The target was an ACT domain-containing protein from a Gammaproteobacteria bacterium.

Target sequence: MVRYLIRLQDLPGTLSDITEAIGDAGGNIVEVSHQRMFSNLSVKDAGLYLTVKTRGASQSQDILQRLMGLSYETTLLQG

Starting nanobody, numbered sequentially along the chain: EVQLVESGGGLVQAGGSLRLSCVASGITVSTSELAWYRQPPGNERDWVATIYLEYTLYADSVKGRFTVSRDNAKNTLYLQMNSLEPEDTATYYCWDKATNIWGQGTLVTVSS

The predicted pose of the binder on its target:
Amino acid sequence: MVRYLIRLQDLPGTLSDITEAIGDAGGNIVEVSHQRMFSNLSVKDAGLYLTVKTRGASQSQDILQRLMGLSYETTLLQG
Amino acid sequence: EVQLVESGGGLVQAGGSLRLSCVASGITVSTSELAWYRQPPGNERDWVATIYLEYTLYADSVKGRFTVSRDNAKNTLYLQMNSLEPEDTATYYCWDKATNIWGQGTLVTVSS
């Protein structure tokens, strides 16, 4: 399993876009959670954490590129 | 034509519960990305909760106290609010992502 952190400037209205992009790439979303990011400069710093079951690193990277292709600032987390 | 109509607001004591409803027409609640927002008096509209298919998300300030759900047969979105505090006082709105349509809002006042 891998985790993605998507940093959002505007709060949710993106959940359907993100979940569809991951599903289209063959990922299986196991968990989705929202968390306010630590920043003393912006109240719009929020994080969407997604735990995704993937077949391997190649698919995990493909999902990352698809999310970034939708203009989401996305980080693939190692743990 | 898409319409969202909120109801269920009112005056409640701190620690109490309310259930808000958002009746939708022109969209299918079971397949829509829908959200609850709230606007405290004199403040900006804040996100509360989102539902899309089997996924639900909550703002940190309401996790564990609020539950979003829907009744597909009634085409209705719900917000169950428990353990209410005075800072939950706001006008609550439902919102549909696909159409960017807002309801008219329902006022919740939580007294201490």

All structures and effects described here were predicted by a model, and none was checked by experiment.

## Variant 1: positions 57 and 97

This variant changed the binder's leucine 57 to methionine in CDR2 and lysine 97 to threonine in CDR3. Leu57 had rested against the target's Leu15, Val32, Ser33, His34 and Leu48, while Lys97 touched Gly13 and formed a salt bridge with Asp17. The pair ranked worse. No reliable binding pose emerged, so the lost charge and the more flexible methionine were both only suspects.

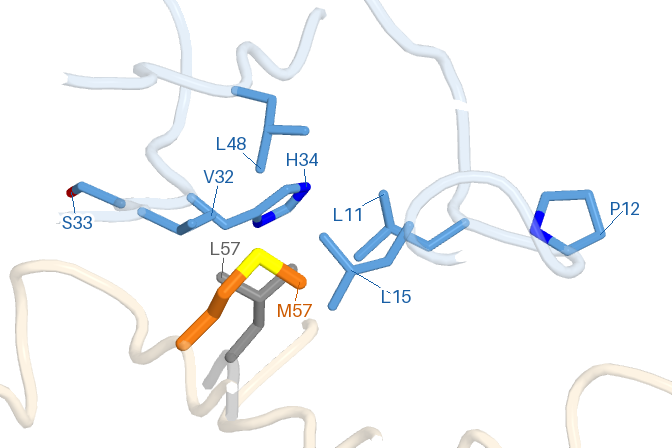
Leucine 57 to methionine near the target's Leu15, Val32, His34 and Leu48, with the old side chain gray, the new one orange and target residues blue. Here and below, any dashes link polar atoms that lie close in one sampled model; the description keeps to bonds found in a majority of the models.

## Variant 2: positions 33 and 97

Glutamate 33 to threonine, in CDR1, was combined with lysine 97 to histidine. Glu33 had hydrogen-bonded to the target's Ser16 and the backbone of Leu15 and Ser16, and Lys97 had paired with Asp17. The variant came out far behind in the prediction and could not be placed with confidence. Those backbone groups lie at the start of a helix, where a carboxylate is typically welcome, but either mutation could have been responsible.

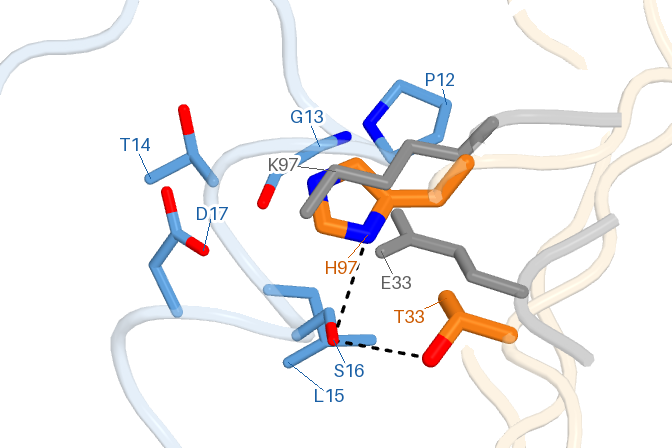
Glutamate 33 to threonine and lysine 97 to histidine beside the target's Gly13, Leu15, Ser16 and Asp17.

## Variant 3: positions 52 and 57

Two CDR2 mutations came together: tyrosine 52 to aspartate and leucine 57 to tryptophan. Tyr52 had covered the target's Leu15 and Ser16 and hydrogen-bonded to Glu20, while Leu57 occupied the patch around Val32. The predicted effect was strongly negative, and the pose was uncertain. Aspartate may have been repelled by Glu20, tryptophan may have been too bulky, or both.

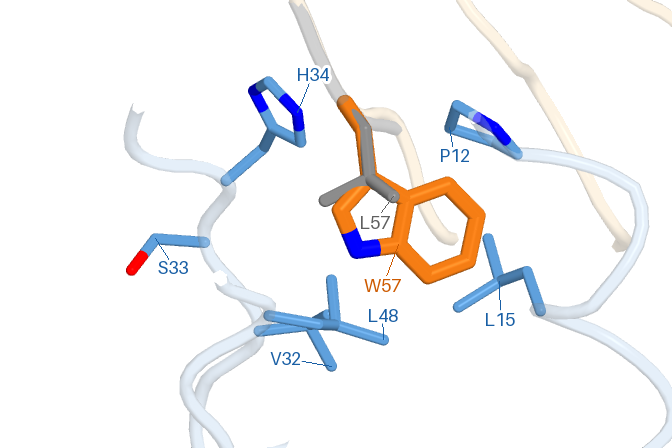
Leucine 57 to tryptophan, laid onto the parent's pose, near the target's Leu15, Val32, His34 and Leu48.

## Variant 4: positions 57 and 59

Here the CDR2 mutations were leucine 57 to valine and alanine 59 to glutamate. Leu57 had lain between the target's Leu15 and its strand residues, and Ala59 only grazed His34. This variant came out ahead and became the parent sequence.

Val57 kept all of leucine's partners, and Glu59 formed a salt bridge with the target's Arg36. The binder's Thr50 also reached Leu15, and its Glu33 gained a hydrogen bond to the Thr14 backbone. A smaller side chain may have let the surfaces settle closer, although this comparison could not separate that from the new charge.

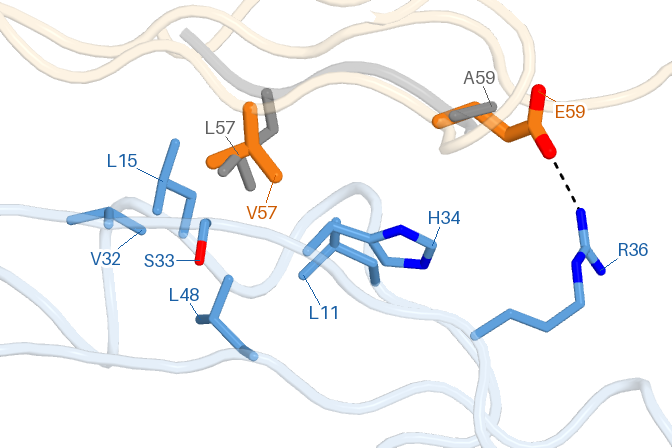
Leucine 57 to valine and alanine 59 to glutamate, with the target's Leu15, Val32, His34 and Arg36.

## Variant 5: position 55

The only mutation was tyrosine 55 to phenylalanine, at a CDR2 site lying against the target's Thr19, Ile29 and Val32. The ranking was essentially unchanged, and the parent sequence stayed. Phenylalanine touched the same residues, suggesting that this largely nonpolar patch had little use for the hydroxyl.

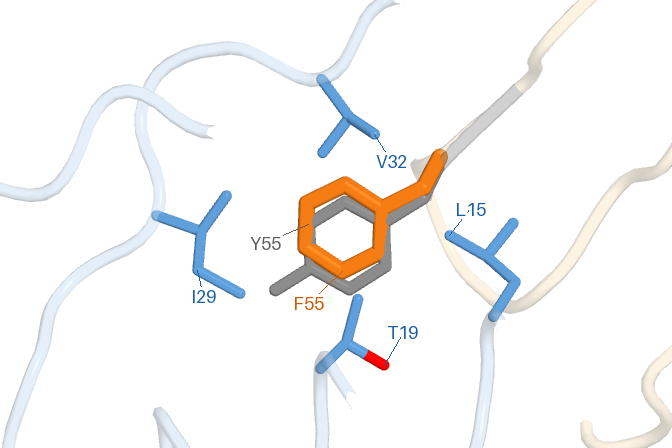
Tyrosine 55 to phenylalanine against the target's Thr19, Ile29 and Val32.

## Variant 6: positions 33 and 52

Glutamate 33 to serine was paired with tyrosine 52 to aspartate. Glu33 had bonded to the target's backbone from Gly13 to Ser16, and Tyr52 had contacted Leu15, Ser16 and Glu20. The variant ranked far worse, with no trustworthy pose. Serine was probably too short to replace glutamate's hydrogen bonds, and aspartate again risked repulsion from Glu20, but their effects were not separable.

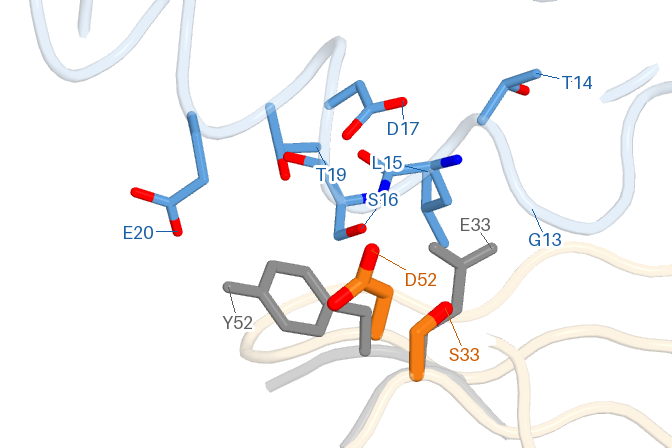
Glutamate 33 to serine and tyrosine 52 to aspartate, laid onto the parent's pose, along the target's Gly13 to Glu20.

## Variant 7: positions 52 and 55

This variant carried tyrosine 52 to histidine and tyrosine 55 to phenylalanine. The first ring had contacted the target's Leu15, Ser16 and Glu20, and the second Thr19, Ile29 and Val32. It fell far behind in the prediction, and its placement was unreliable. Since Phe55 alone had been neutral, His52 was the likely cause, perhaps because the shorter ring could not both cover Leu15 and reach Glu20.

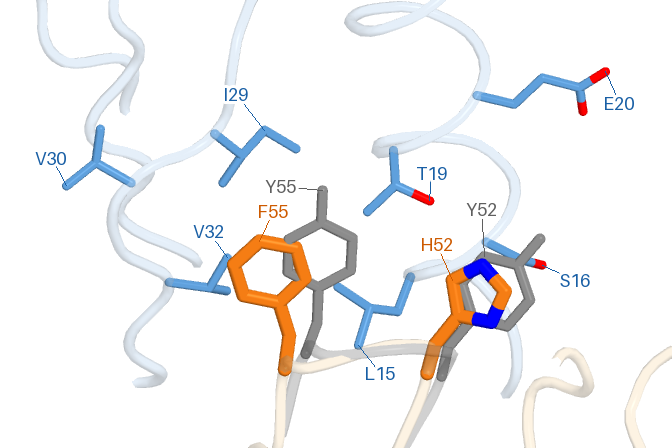
Tyrosine 52 to histidine and tyrosine 55 to phenylalanine near the target's Leu15, Thr19, Glu20 and Val32.

## Variant 8: positions 53 and 55

Leucine 53 to lysine, in CDR2, accompanied tyrosine 55 to phenylalanine. Leu53 had made no lasting target contact, while Tyr55 lay on the patch around Ile29. The predicted effect was positive, and both mutations entered the parent sequence. Lys53 formed a salt bridge with the target's Glu20, and Phe55 kept tyrosine's contacts. With Phe55 neutral by itself, the new charge pair was the probable source of the gain.

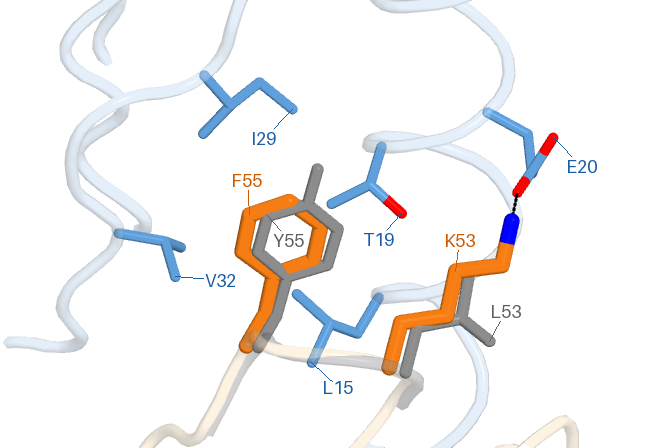
Leucine 53 to lysine and tyrosine 55 to phenylalanine, with the target's Thr19, Glu20, Ile29 and Val32.

## Variant 9: position 50

Next came threonine 50 to valine, in CDR2, where threonine had touched the target's Leu15. The variant ranked better and became the parent sequence. Val50 contacted Leu11 and Pro12 as well as Leu15, and the binder's Ala35 also met Pro12. Replacing a hydroxyl with a methyl at nearly the same size probably suited these nonpolar neighbors. The gain came despite the binder's Asp46 now lying near the target's like-charged Asp10.

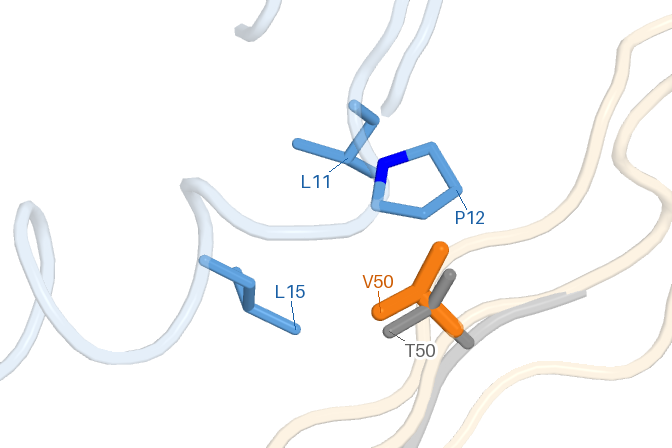
Threonine 50 to valine beside the target's Leu11, Pro12 and Leu15.

## Variant 10: position 56

The mutation was threonine 56 to tyrosine, at a CDR2 position that only brushed the target's Val32. The prediction hardly moved, so it was not kept. Tyrosine made the same marginal contact, apparently finding no further surface to cover.

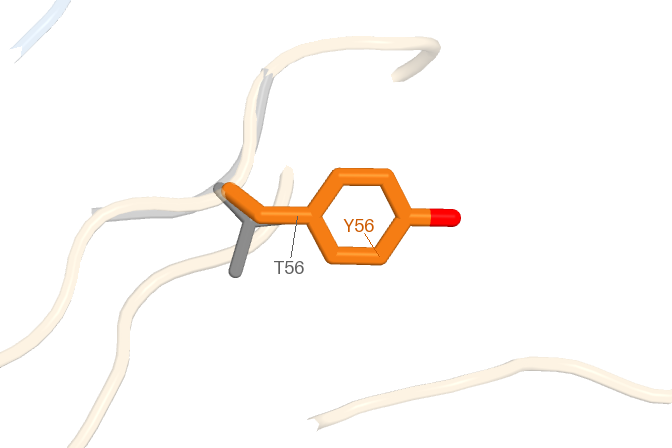
Threonine 56 to tyrosine, with no target residue close enough to be drawn.

## Variant 11: positions 28 and 59

Threonine 28 to leucine, in CDR1, was combined with glutamate 59 to alanine. Neither residue had a persistent target contact in this parent, where Glu59 no longer held its salt bridge to Arg36. The variant ranked about level and was not adopted. Neither replacement engaged the target steadily, suggesting that the charge at 59 was dispensable by this stage.

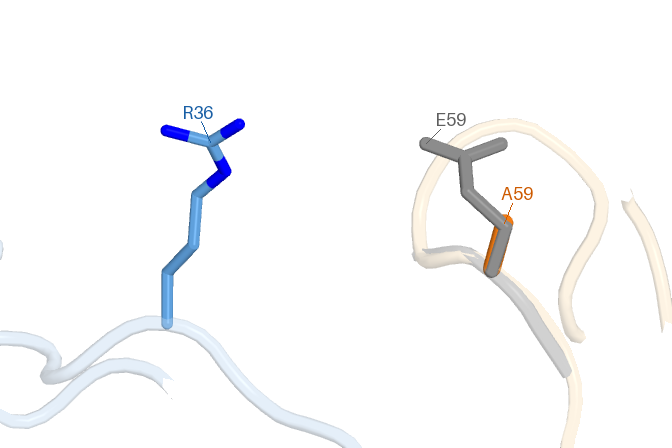
Glutamate 59 to alanine near the target's Arg36.

## Variant 12: positions 50 and 55

This variant changed valine 50 to tryptophan and phenylalanine 55 to tyrosine. Val50 had sat against the target's Leu11, Pro12 and Leu15, and Phe55 against Thr19, Ile29 and Val32. The predicted effect was large and negative. Trp50 additionally reached Leu48 and Tyr55 reached Leu15, but the binder's Val57 lost Leu11. Because the two rings at 55 had ranked alike earlier, crowding by tryptophan was the likelier explanation.

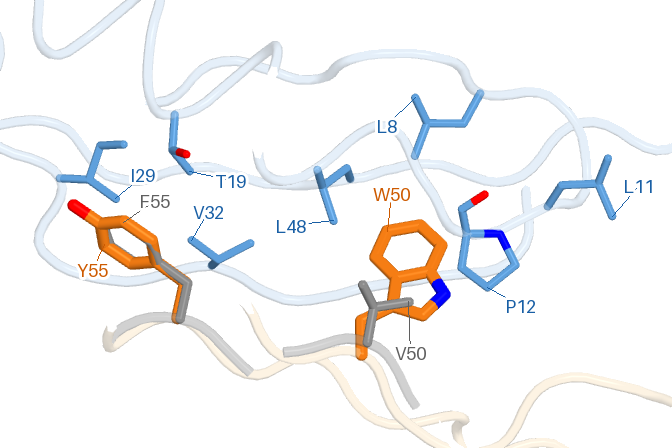
Valine 50 to tryptophan and phenylalanine 55 to tyrosine among the target's Leu11, Pro12, Ile29, Val32 and Leu48.

## Variant 13: positions 59 and 95

Glutamate 59 to alanine came with tryptophan 95 to threonine in CDR3. Glu59 had no stable partner, whereas Trp95 lay over the target's Pro12 and Gly13. The pair came out behind. Thr95 had no lasting target contact, and the binder's Lys97 lost its hydrogen bond to the Gly13 backbone. Ala59 had been tolerated in variant 11, which pointed to the loss of the broad ring covering this loop.

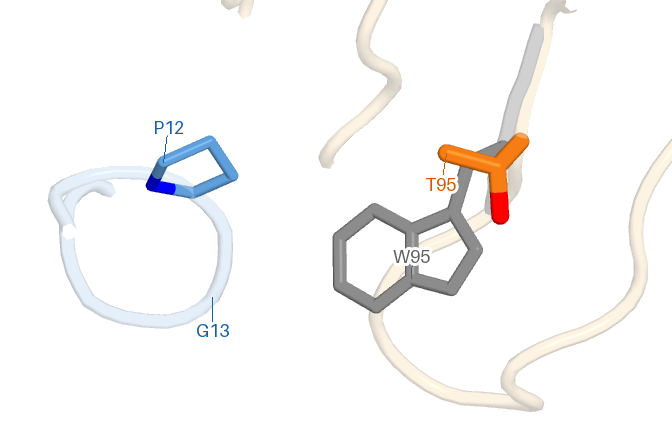
Tryptophan 95 to threonine beside the target's Pro12 and Gly13.

## Variant 14: position 52

Tyrosine 52 to leucine altered the residue that lay on the target's Leu15 and Ser16 and hydrogen-bonded to Glu20. It ranked far worse. Leucine still touched Leu15 and Ser16 but lost Glu20, and the binder's Glu33 gave up contacts with Gly13 and Leu15. A new salt bridge from the binder's Asp46 to Arg36 did not compensate. Tyrosine's length and hydroxyl seemed to matter, consistent with the aspartate and histidine variants.

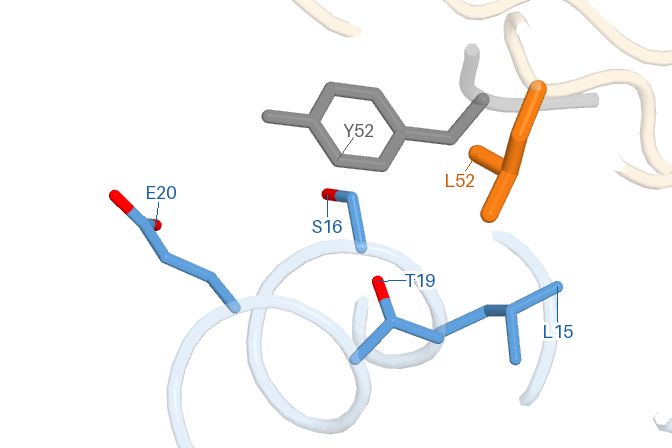
Tyrosine 52 to leucine near the target's Leu15, Ser16 and Glu20.

## Variant 15: position 57

Valine 57 to leucine restored the starting residue at a site touching the target's Leu11, Leu15, Val32, Ser33, His34 and Leu48. The predicted effect was negative. Leucine lost His34 and Leu48, and the binder's framework Asp60 lost hydrogen bonds to His34 and the Arg36 backbone. The longer side chain probably held the binder away from this strand, which supported a role for valine in variant 4.

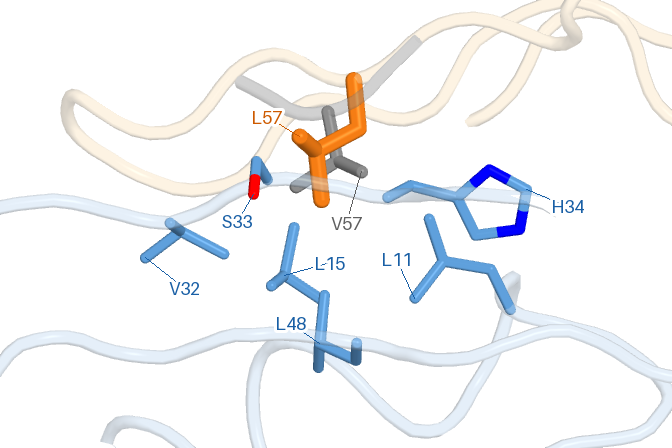
Valine 57 to leucine among the target's Leu11, Leu15, Val32, His34 and Leu48.

## Variant 16: position 50

Valine 50 to tyrosine was tried alone, at the site facing the target's Leu11, Pro12 and Leu15. It came out far behind in the prediction. Tyrosine kept those partners, but the binder's Ala35 lost Pro12 and its Glu33 lost the hydrogen bond to the Gly13 backbone. As with tryptophan, a large ring appeared to wedge neighboring contacts apart.

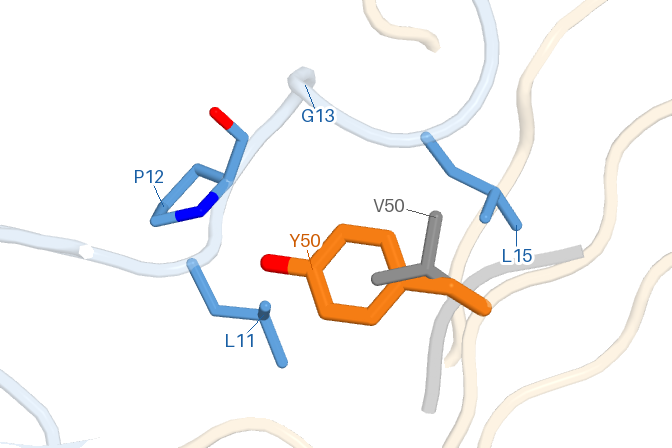
Valine 50 to tyrosine beside the target's Leu11, Pro12, Gly13 and Leu15.

## Variant 17: positions 53 and 57

Lysine 53 to glycine was combined with valine 57 to leucine. Lys53 had paired with the target's Glu20, and Val57 had sat among Leu11, Leu15, Leu48 and the Val32 to His34 strand. This variant ranked worse. The salt bridge disappeared, Leu57 missed Leu48, and the binder's Asp60 again lost its hydrogen bonds. Leu57 alone had already ranked worse, so glycine's share remained unclear.

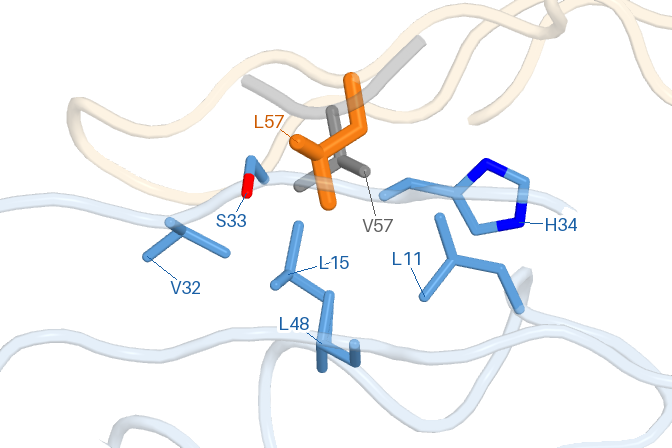
Valine 57 to leucine near the target's Leu15, Val32, His34 and Leu48.

## The resulting design and the target's preferences

The best design was variant 9, carrying Val50, Lys53, Phe55, Val57 and Glu59. It ranked far better than the starting nanobody, with moderate confidence in its predicted interface.

Final sequence: EVQLVESGGGLVQAGGSLRLSCVASGITVSTSELAWYRQPPGNERDWVAVIYKEFTVYEDSVKGRFTVSRDNAKNTLYLQMNSLEPEDTATYYCWDKATNIWGQGTLVTVSS

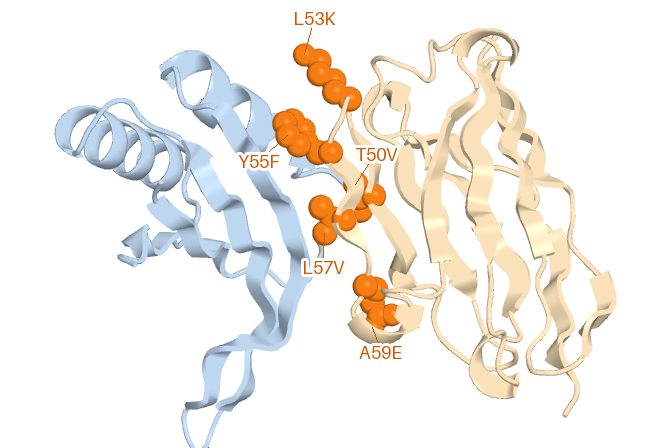
The final complex, with the target pale blue, the binder pale orange and side chains that differ from the start as orange spheres.

The predictions favored compact nonpolar side chains facing the target's Leu11, Pro12 and Leu15, with valine the best residue tried at binder positions 50 and 57. At the target's Glu20, they favored the binder's Tyr52 as a hydrogen-bond donor and Lys53 as an opposite charge. Either phenylalanine or tyrosine at 55 suited the target's Thr19, Ile29 and Val32, and Trp95 appeared useful over Pro12 and Gly13.

The models also supported keeping the binder's Glu33 at the start of the target's helix and Lys97 beside Asp17, although neither was mutated alone. Framework residues Tyr37, Trp47, Asp60 and Lys63 made contacts but were never varied, while positions 28, 56 and 59 seemed tolerant. The changes to avoid, by these predictions, were large rings at 50, side chains longer than valine at 57, and shorter replacements for Tyr52 or Trp95.